A tryptophan on one of the target's helices was the largest side chain in the binding site, a mostly helical surface rich in alanine and glycine and dotted with acidic residues. The target was the lysozyme inhibitor LprI-like N-terminal domain-containing protein from Methylobacterium, or possibly one domain of it, and the binder was a helical miniprotein of 88 residues. All structures, and the effect of every mutation, were inferred from computational prediction rather than measured.

Target sequence: MNRHGEGAARSLSKAYGKATGQVDALCAEAVSSGIAYCLEAAQQVADKDLNATYARALASIGDDAEGRTWRARLKQAQQAWLRFRDADCGDLTVSEWGSGTGAGPAMSACLIAHTVERTAELRRRYDRR

Starting binder: MTDDEFLERLVDSVSGWGAEDLRRLASAFRDPGSKRIFVRGVTEVDDPRDSEDMRELRERLRRNPEAAREILERALAAMERRAEELDQ

The predicted pose of the binder on its target:
Amino acid sequence: MNRHGEGAARSLSKAYGKATGQVDALCAEAVSSGIAYCLEAAQQVADKDLNATYARALASIGDDAEGRTWRARLKQAQQAWLRFRDADCGDLTVSEWGSGTGAGPAMSACLIAHTVERTAELRRRYDRR
Amino acid sequence: MTDDEFLERLVDSVSGWGAEDLRRLASAFRDPGSKRIFVRGVTEVDDPRDSEDMRELRERLRRNPEAAREILERALAAMERRAEELDQ
Repeated sequence: MNRHGEGAARSLSKAYGKATGQVDALCAEAVSSGIAYCLEAAQQVADKDLNATYARALASIGDDAEGRTWRARLKQAQQAWLRFRDADCGDLTVSEWGSGTGAGPAMSACLIAHTVERTAELRRRYDRR
Repeated sequence: MTDDEFLERLVDSVSGWGAEDLRRLASAFRDPGSKRIFVRGVTEVDDPRDSEDMRELRERLRRNPEAAREILERALAAMERRAEELDQ
């Protein structure tokens, strides 16, 4: 189930969809509404940047036995990071917001911040510089 | 849609929020990277559900992304001011 169960892109899409469920309901008709619609668009861009950066990181690693092991460990680390992000921005954020009206947008902002930060980290570690 | 109308819609979308919620949302966007991603979302993502007013705004902001950044910063500042008012 390697291609279907644990890909970074699939996990990002699942986490984003969960975080934006409330937002989508508010914005279903005309996308003239406020912050929630804009957060959905921003997360889409953040996910795209992460996926591109992650792909470059994988491509930077060699194809010999050592490189295959390294790539597998990077994939494992990325999957662990996605689970952390989903937990941190999902149910934990909901609990922290309690009865607050901003839980949905707060989840989205959390996802965006973590995703931007991870992208920057992967760039520092894997992009040439 | 004008820049001020867009700003008003952003601020109106949080008009019922308490002070702590407003501060947390504004705080989440203090990071310059998050601000840049917001601007890119507004200017780069097409949505077939957009009204004509929103399409016109997006095209204008695409030609001047600094205006989108200024709108976001004004919205965040308005949220923080509102939070201060609620704490009085």

In the starting complex, the binder's first helix lay against target G34, I35 and C38, and its second reached target E96, W97 and L39. The third helix covered a hydrophobic patch around target A42, V45 and V116, while polar residues farther along the binder gathered around target Y37. This design was the first incumbent, meaning the best so far, on which the next candidate was built and against which it was judged.

The first candidate combined D21P and R24Q in helix 2 and was predicted to be harmless, though not enough of a gain to replace the incumbent. Binder D21 and R24 had both rested on target W97, and R24 had formed a salt bridge with target E96. Neither new residue could be placed reliably, so contacts did not explain the tie, but it suggested that the two original side chains were dispensable as a pair.

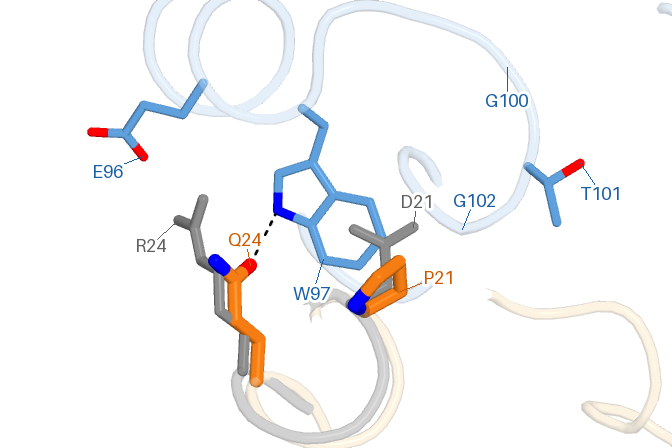
D21P and R24Q are shown near target E96, W97 and G100 to G102, with old side chains in gray, new ones in orange and target residues in blue. The close-ups each come from a single predicted structure, whose polar contacts are dashed; the discussion ignores those that don't recur across predictions.

W17D gave a poorer predicted binder and was set aside. From the loop after helix 1, the binder's tryptophan had lain across target T101, G102 and P105. Glycine leaves the backbone exposed, and together with proline it can offer a good seat for a flat aromatic ring. The aspartate's position was uncertain, but a short, charged side chain would probably cover that surface badly.

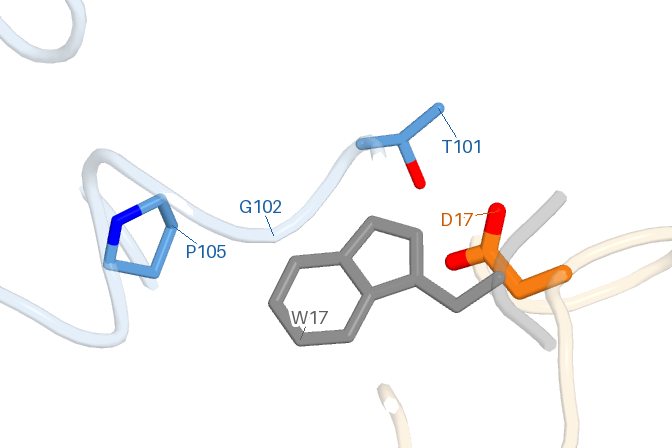
W17D is overlaid on the earlier design's pose, beside target T101, G102 and P105.

R24P was computed to be unfavorable. It removed the arginine's contacts with target E96 and W97, and the variant had no dependable pose. Since the first candidate had given up the same arginine without penalty, the likelier cause was proline, which lacks the backbone hydrogen that holds a helix together. The earlier proline at binder position 21 may have been tolerated because it lay nearer the start of helix 2.

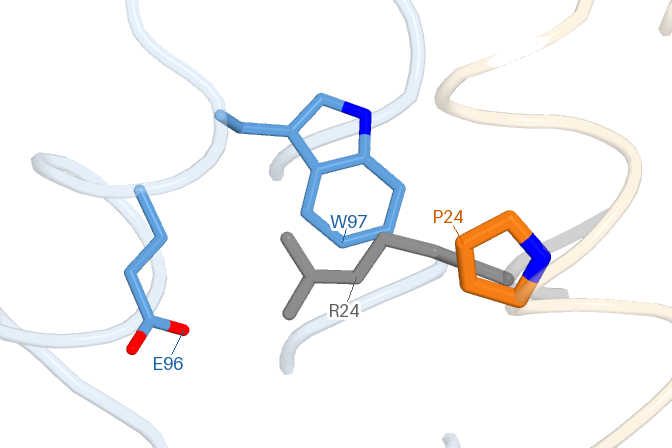
R24P is laid onto the earlier design's pose, next to target E96 and W97.

Pairing G41L with R49L brought a predicted loss. Binder G41, in helix 3, had only grazed target A41, A42 and V45, and the loop residue R49 had been at the edge of contact with target A28 and E40. A glycine facing another helix permits a close approach that leucine could obstruct. That remained a guess, because the two mutations came together and the resulting arrangement was unclear.

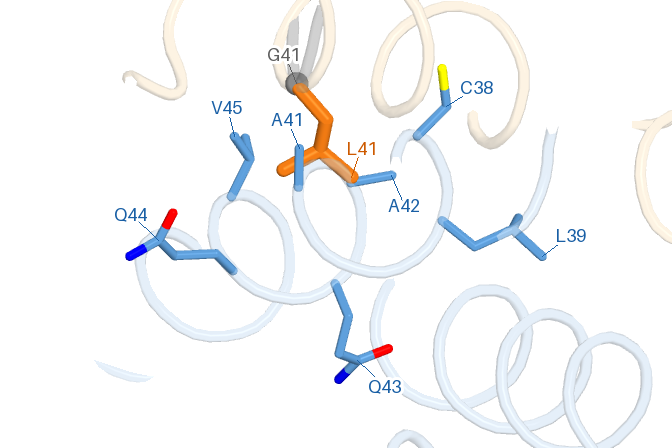
G41L is superimposed on the earlier design's pose, among target residues including C38, A41, A42 and V45.

A28M with S34I was predicted to stabilize the complex, and this candidate became the incumbent. The small original residues, in binder helices 2 and 3, had scarcely reached the target helix running through A109 and A113. Now M28 packed against target A109 and I34 against target A113. Alanines leave room above a helix, and the longer nonpolar side chains plausibly filled it, although their separate contributions were unknown. The gain came despite the loss of the salt bridge between binder R24 and target E96.

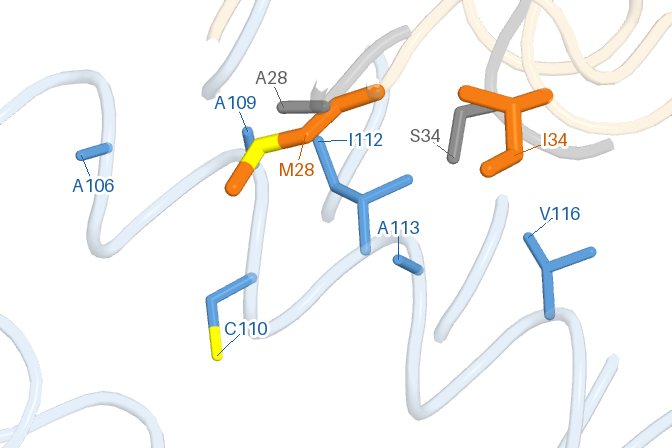
A28M and S34I are shown with target A106, A109, C110, I112, A113 and V116.

The next candidate carried W17D and V45S, and the predicted loss was large. In the incumbent, binder W17 touched target W97 as well as T101, G102 and P105, while binder V45, in the loop after helix 3, leaned on target A41 and Q44. Both mutations exchanged nonpolar surface for a small polar group. No trustworthy pose emerged, and although W17D had been unfavorable alone, the serine's share could not be determined.

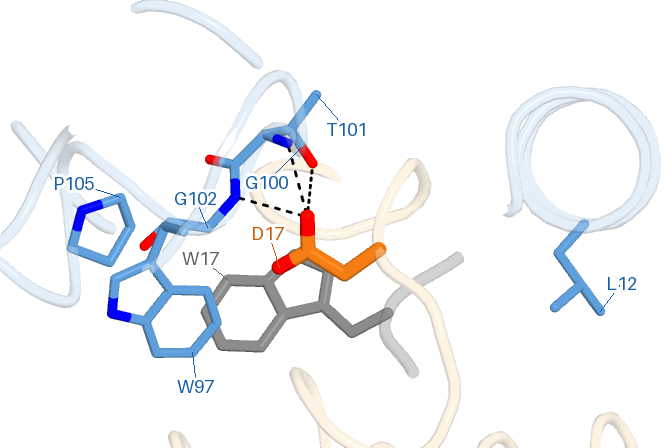
W17D appears with nearby target residues, including W97, T101, G102 and P105.

L10F together with E44T was computed to be strongly unfavorable. Binder L10, in helix 1, had sat against target I35, whereas E44, in helix 3, had only brushed target V45. A rigid phenyl ring may have crowded the space around I35, and threonine is less suited to a helix than glutamate. With the binding geometry unresolved, neither could be singled out.

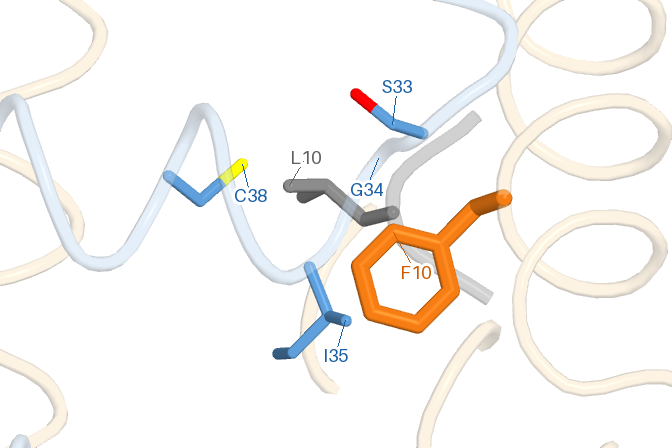
L10F is shown beside target S33, G34, I35 and C38.

I37R alone made a much poorer predicted binder. This isoleucine of binder helix 3 had nestled among target A42, V45, A46 and V116, a nonpolar patch spanning two helices. Where the arginine went was uncertain, but the cost of taking a long, charged side chain out of water and into such a patch was a reasonable explanation.

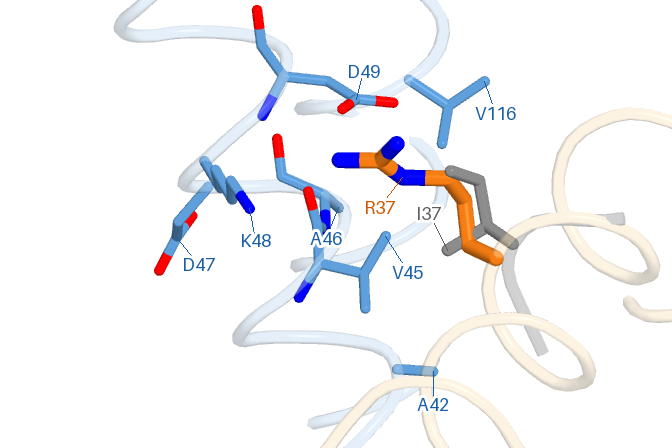
I37R is overlaid on the earlier design's pose, near target residues including A42, V45, A46, D49 and V116.

Combining L25R and R58P was predicted to be very harmful. Binder L25, in helix 2, had made marginal contact with target I35, and R58, in helix 4, had hydrogen-bonded to target Y37. One mutation introduced charge near a hydrophobic surface, while the other removed a hydrogen bond donor and put proline in a helix. Either might have been enough, and the modelled complex was too uncertain to decide.

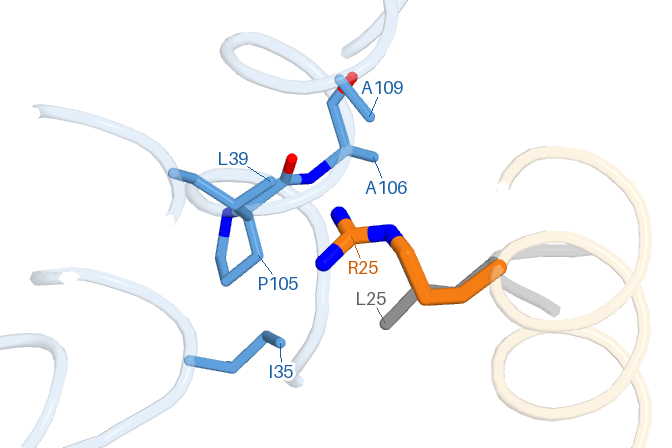
L25R is laid onto the earlier design's pose, with target I35, L39, P105, A106 and A109.

W17M with M54A was predicted to destabilize the complex. Where the binder's tryptophan had spanned target W97, T101, G102 and P105, methionine kept only G102. In helix 4, A54 gave up the faint contact that M54 had made with target S33 and Y37. The binder also shifted, and its R9 no longer packed against target S33. Although the mutations were not separated, the result agreed with the idea that position 17 needed a broad ring and that hydrophobicity alone was insufficient.

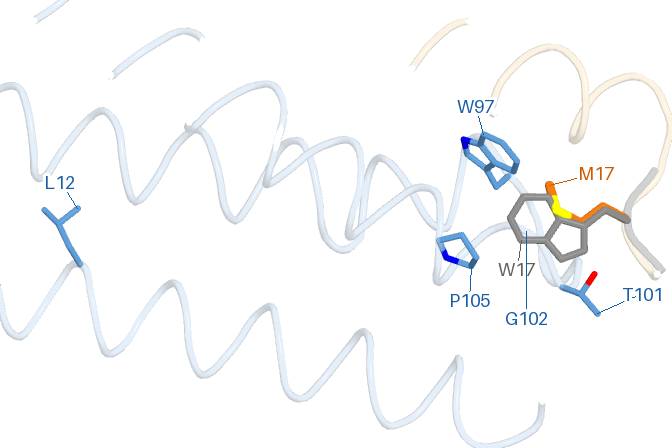
W17M is shown with target L12, W97, T101, G102 and P105.

F38I was computed to be about neutral, so the incumbent stayed. The phenylalanine in binder helix 3 had packed against target I35, C38 and L39, whereas isoleucine merely skimmed target C38 and A42. Losing that packing at no evident cost implied that the ring contributed less than its contacts suggested.

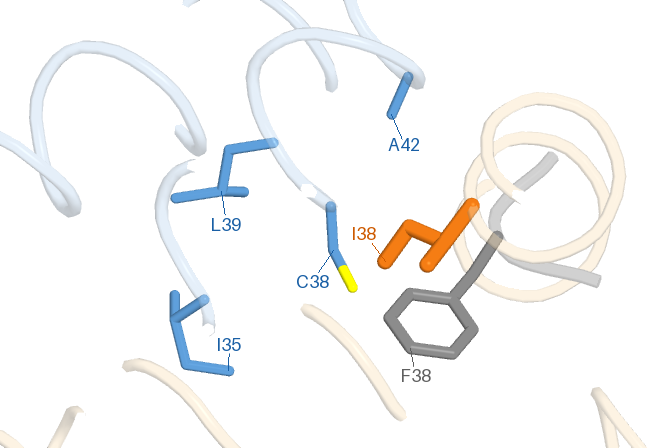
F38I is shown among target I35, C38, L39 and A42.

A predicted loss followed from D21V. The valine kept the aspartate's contact with target W97 and added target G102, but the binder moved. Its W17 left target G102 and picked up I35, its F6 came off target C38, and its D50 lost the hydrogen bond to target Y37. The first candidate had done without the aspartate, so the trouble probably lay with valine itself, perhaps through competition with W17 for the surface at G102.

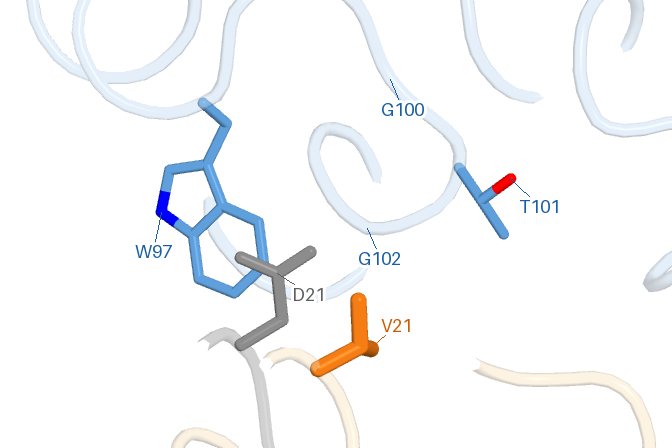
D21V appears next to target W97, G100, T101 and G102.

F29L was predicted to be helpful and was carried forward. The phenylalanine in binder helix 2 had pressed on target L39, while leucine made only light contact with L39 and A109. Its neighbors gained, however: binder L25 met target P105, M28 met target A106, and R24 hydrogen-bonded to the backbone of target E96. Binder I37 lost target A46, and F38 lost target I35. The smaller side chain seemed to let helix 2 settle more closely along the target.

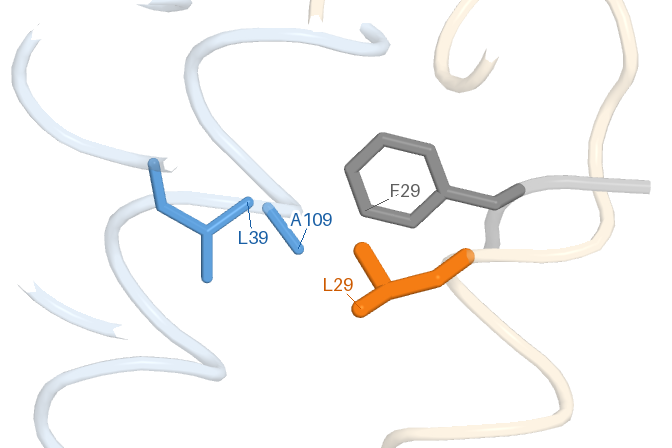
F29L is shown with target L39 and A109.

I37V and F38I together produced a better predicted binder, which took over as the incumbent. In helix 3, V37 retained target V45 and V116 but released A42 and I112, and position 38 switched from target C38 to A42. Elsewhere, binder R49 formed a salt bridge with target E40 and D50 packed against target Y37, although binder D47 came close to the like-charged E40 and M28 lost target A106. Trimming both side chains may have improved the seating of the helix. F38I had been neutral before F29L was present, so the gain could not be assigned to I37V alone.

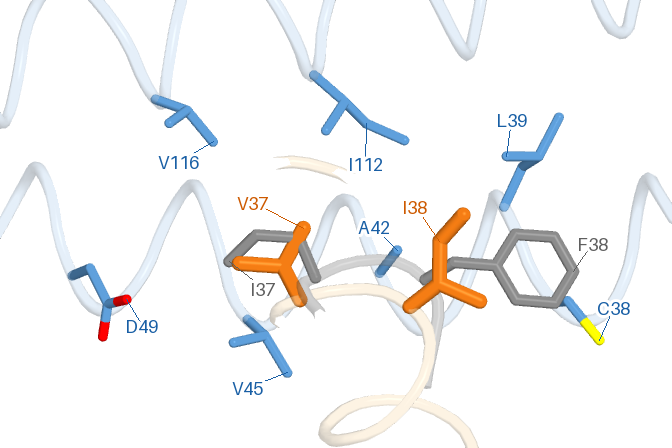
I37V and F38I are shown with target residues including C38, A42, V45, I112 and V116.

A75F was computed to be favorable and was kept. The alanine in binder helix 5 had made no lasting contact with the target, but phenylalanine reached target I35. Binder L10 and V14 gave up their contacts with that residue, and D50 stopped packing against target Y37. The ring apparently covered the hydrophobic I35 better than the helix 1 side chains had.

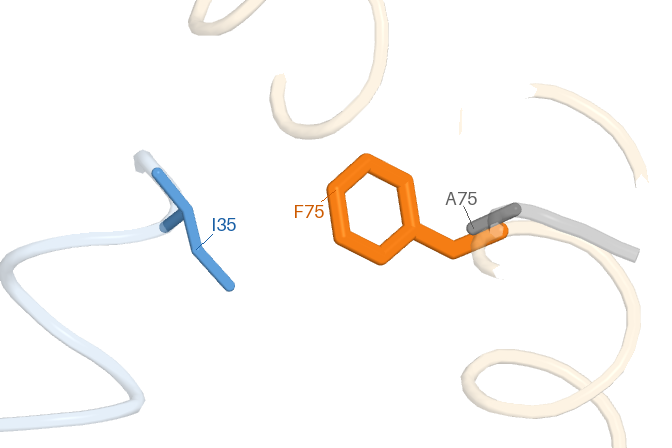
A75F is shown beside target I35.

S13Y with I34M was predicted to be harmful and was not retained. Binder S13, in helix 1, had fitted against target G34 and hydrogen-bonded to the backbone of I35. Tyrosine spread over target R3, G34, I35, A36 and P105 but lacked that bond. In helix 3, M34 added target A109 to the isoleucine's contacts with I112 and A113, and binder V45 gained target Q44. The wider contact may not have repaid the lost hydrogen bond, though the flexible methionine could also have been responsible.

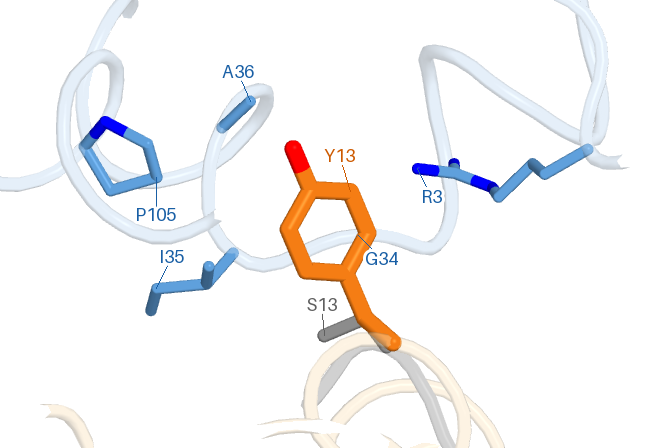
S13Y is shown with target R3, G34, I35, A36 and P105.

The best design overall carried A28M, F29L, S34I, I37V, F38I and A75F. It was a far better predicted binder than the start, and its interface was modelled with confidence.

Final binder: MTDDEFLERLVDSVSGWGAEDLRRLASMLRDPGIKRVIVRGVTEVDDPRDSEDMRELRERLRRNPEAAREILERFLAAMERRAEELDQ

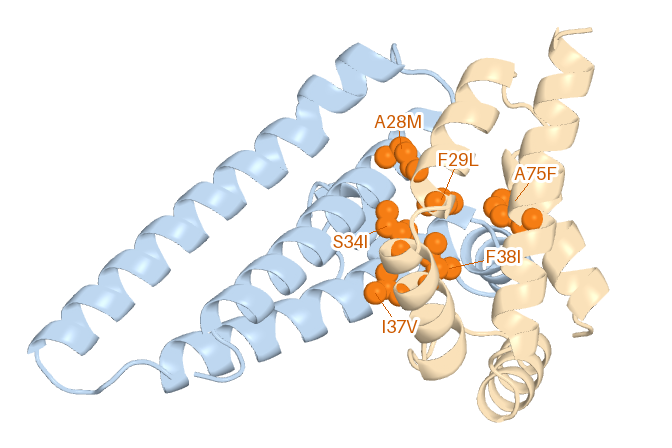
The whole final complex is shown with the target in pale blue, the binder in pale orange and the side chains that differ from the start as orange spheres.

Taken together, the predictions favored a binder with well-fitted nonpolar side chains: tryptophan at 17 over target T101, G102 and P105, methionine at 28 and isoleucine at 34 along target A109 to A113, and phenylalanine at 75 on target I35. At binder positions 29, 37 and 38, facing target L39, A42, V45 and V116, they favored modest aliphatic residues over greater bulk.

Polar contacts completed the best modelled interface, although none was tested cleanly in isolation. Binder S13 and R24 bonded to the target backbone at I35 and E96, binder D50 and R58 bonded to target Y37, and binder R9, R40 and R49 paired with target E29, D49 and E40, respectively. The predictions argued against aspartate at binder position 17, valine at 21, proline at 24 and arginine at 37. On the weaker evidence of paired mutations, they also discouraged added bulk at 10, 13 and 41, charge at 25 and proline at 58.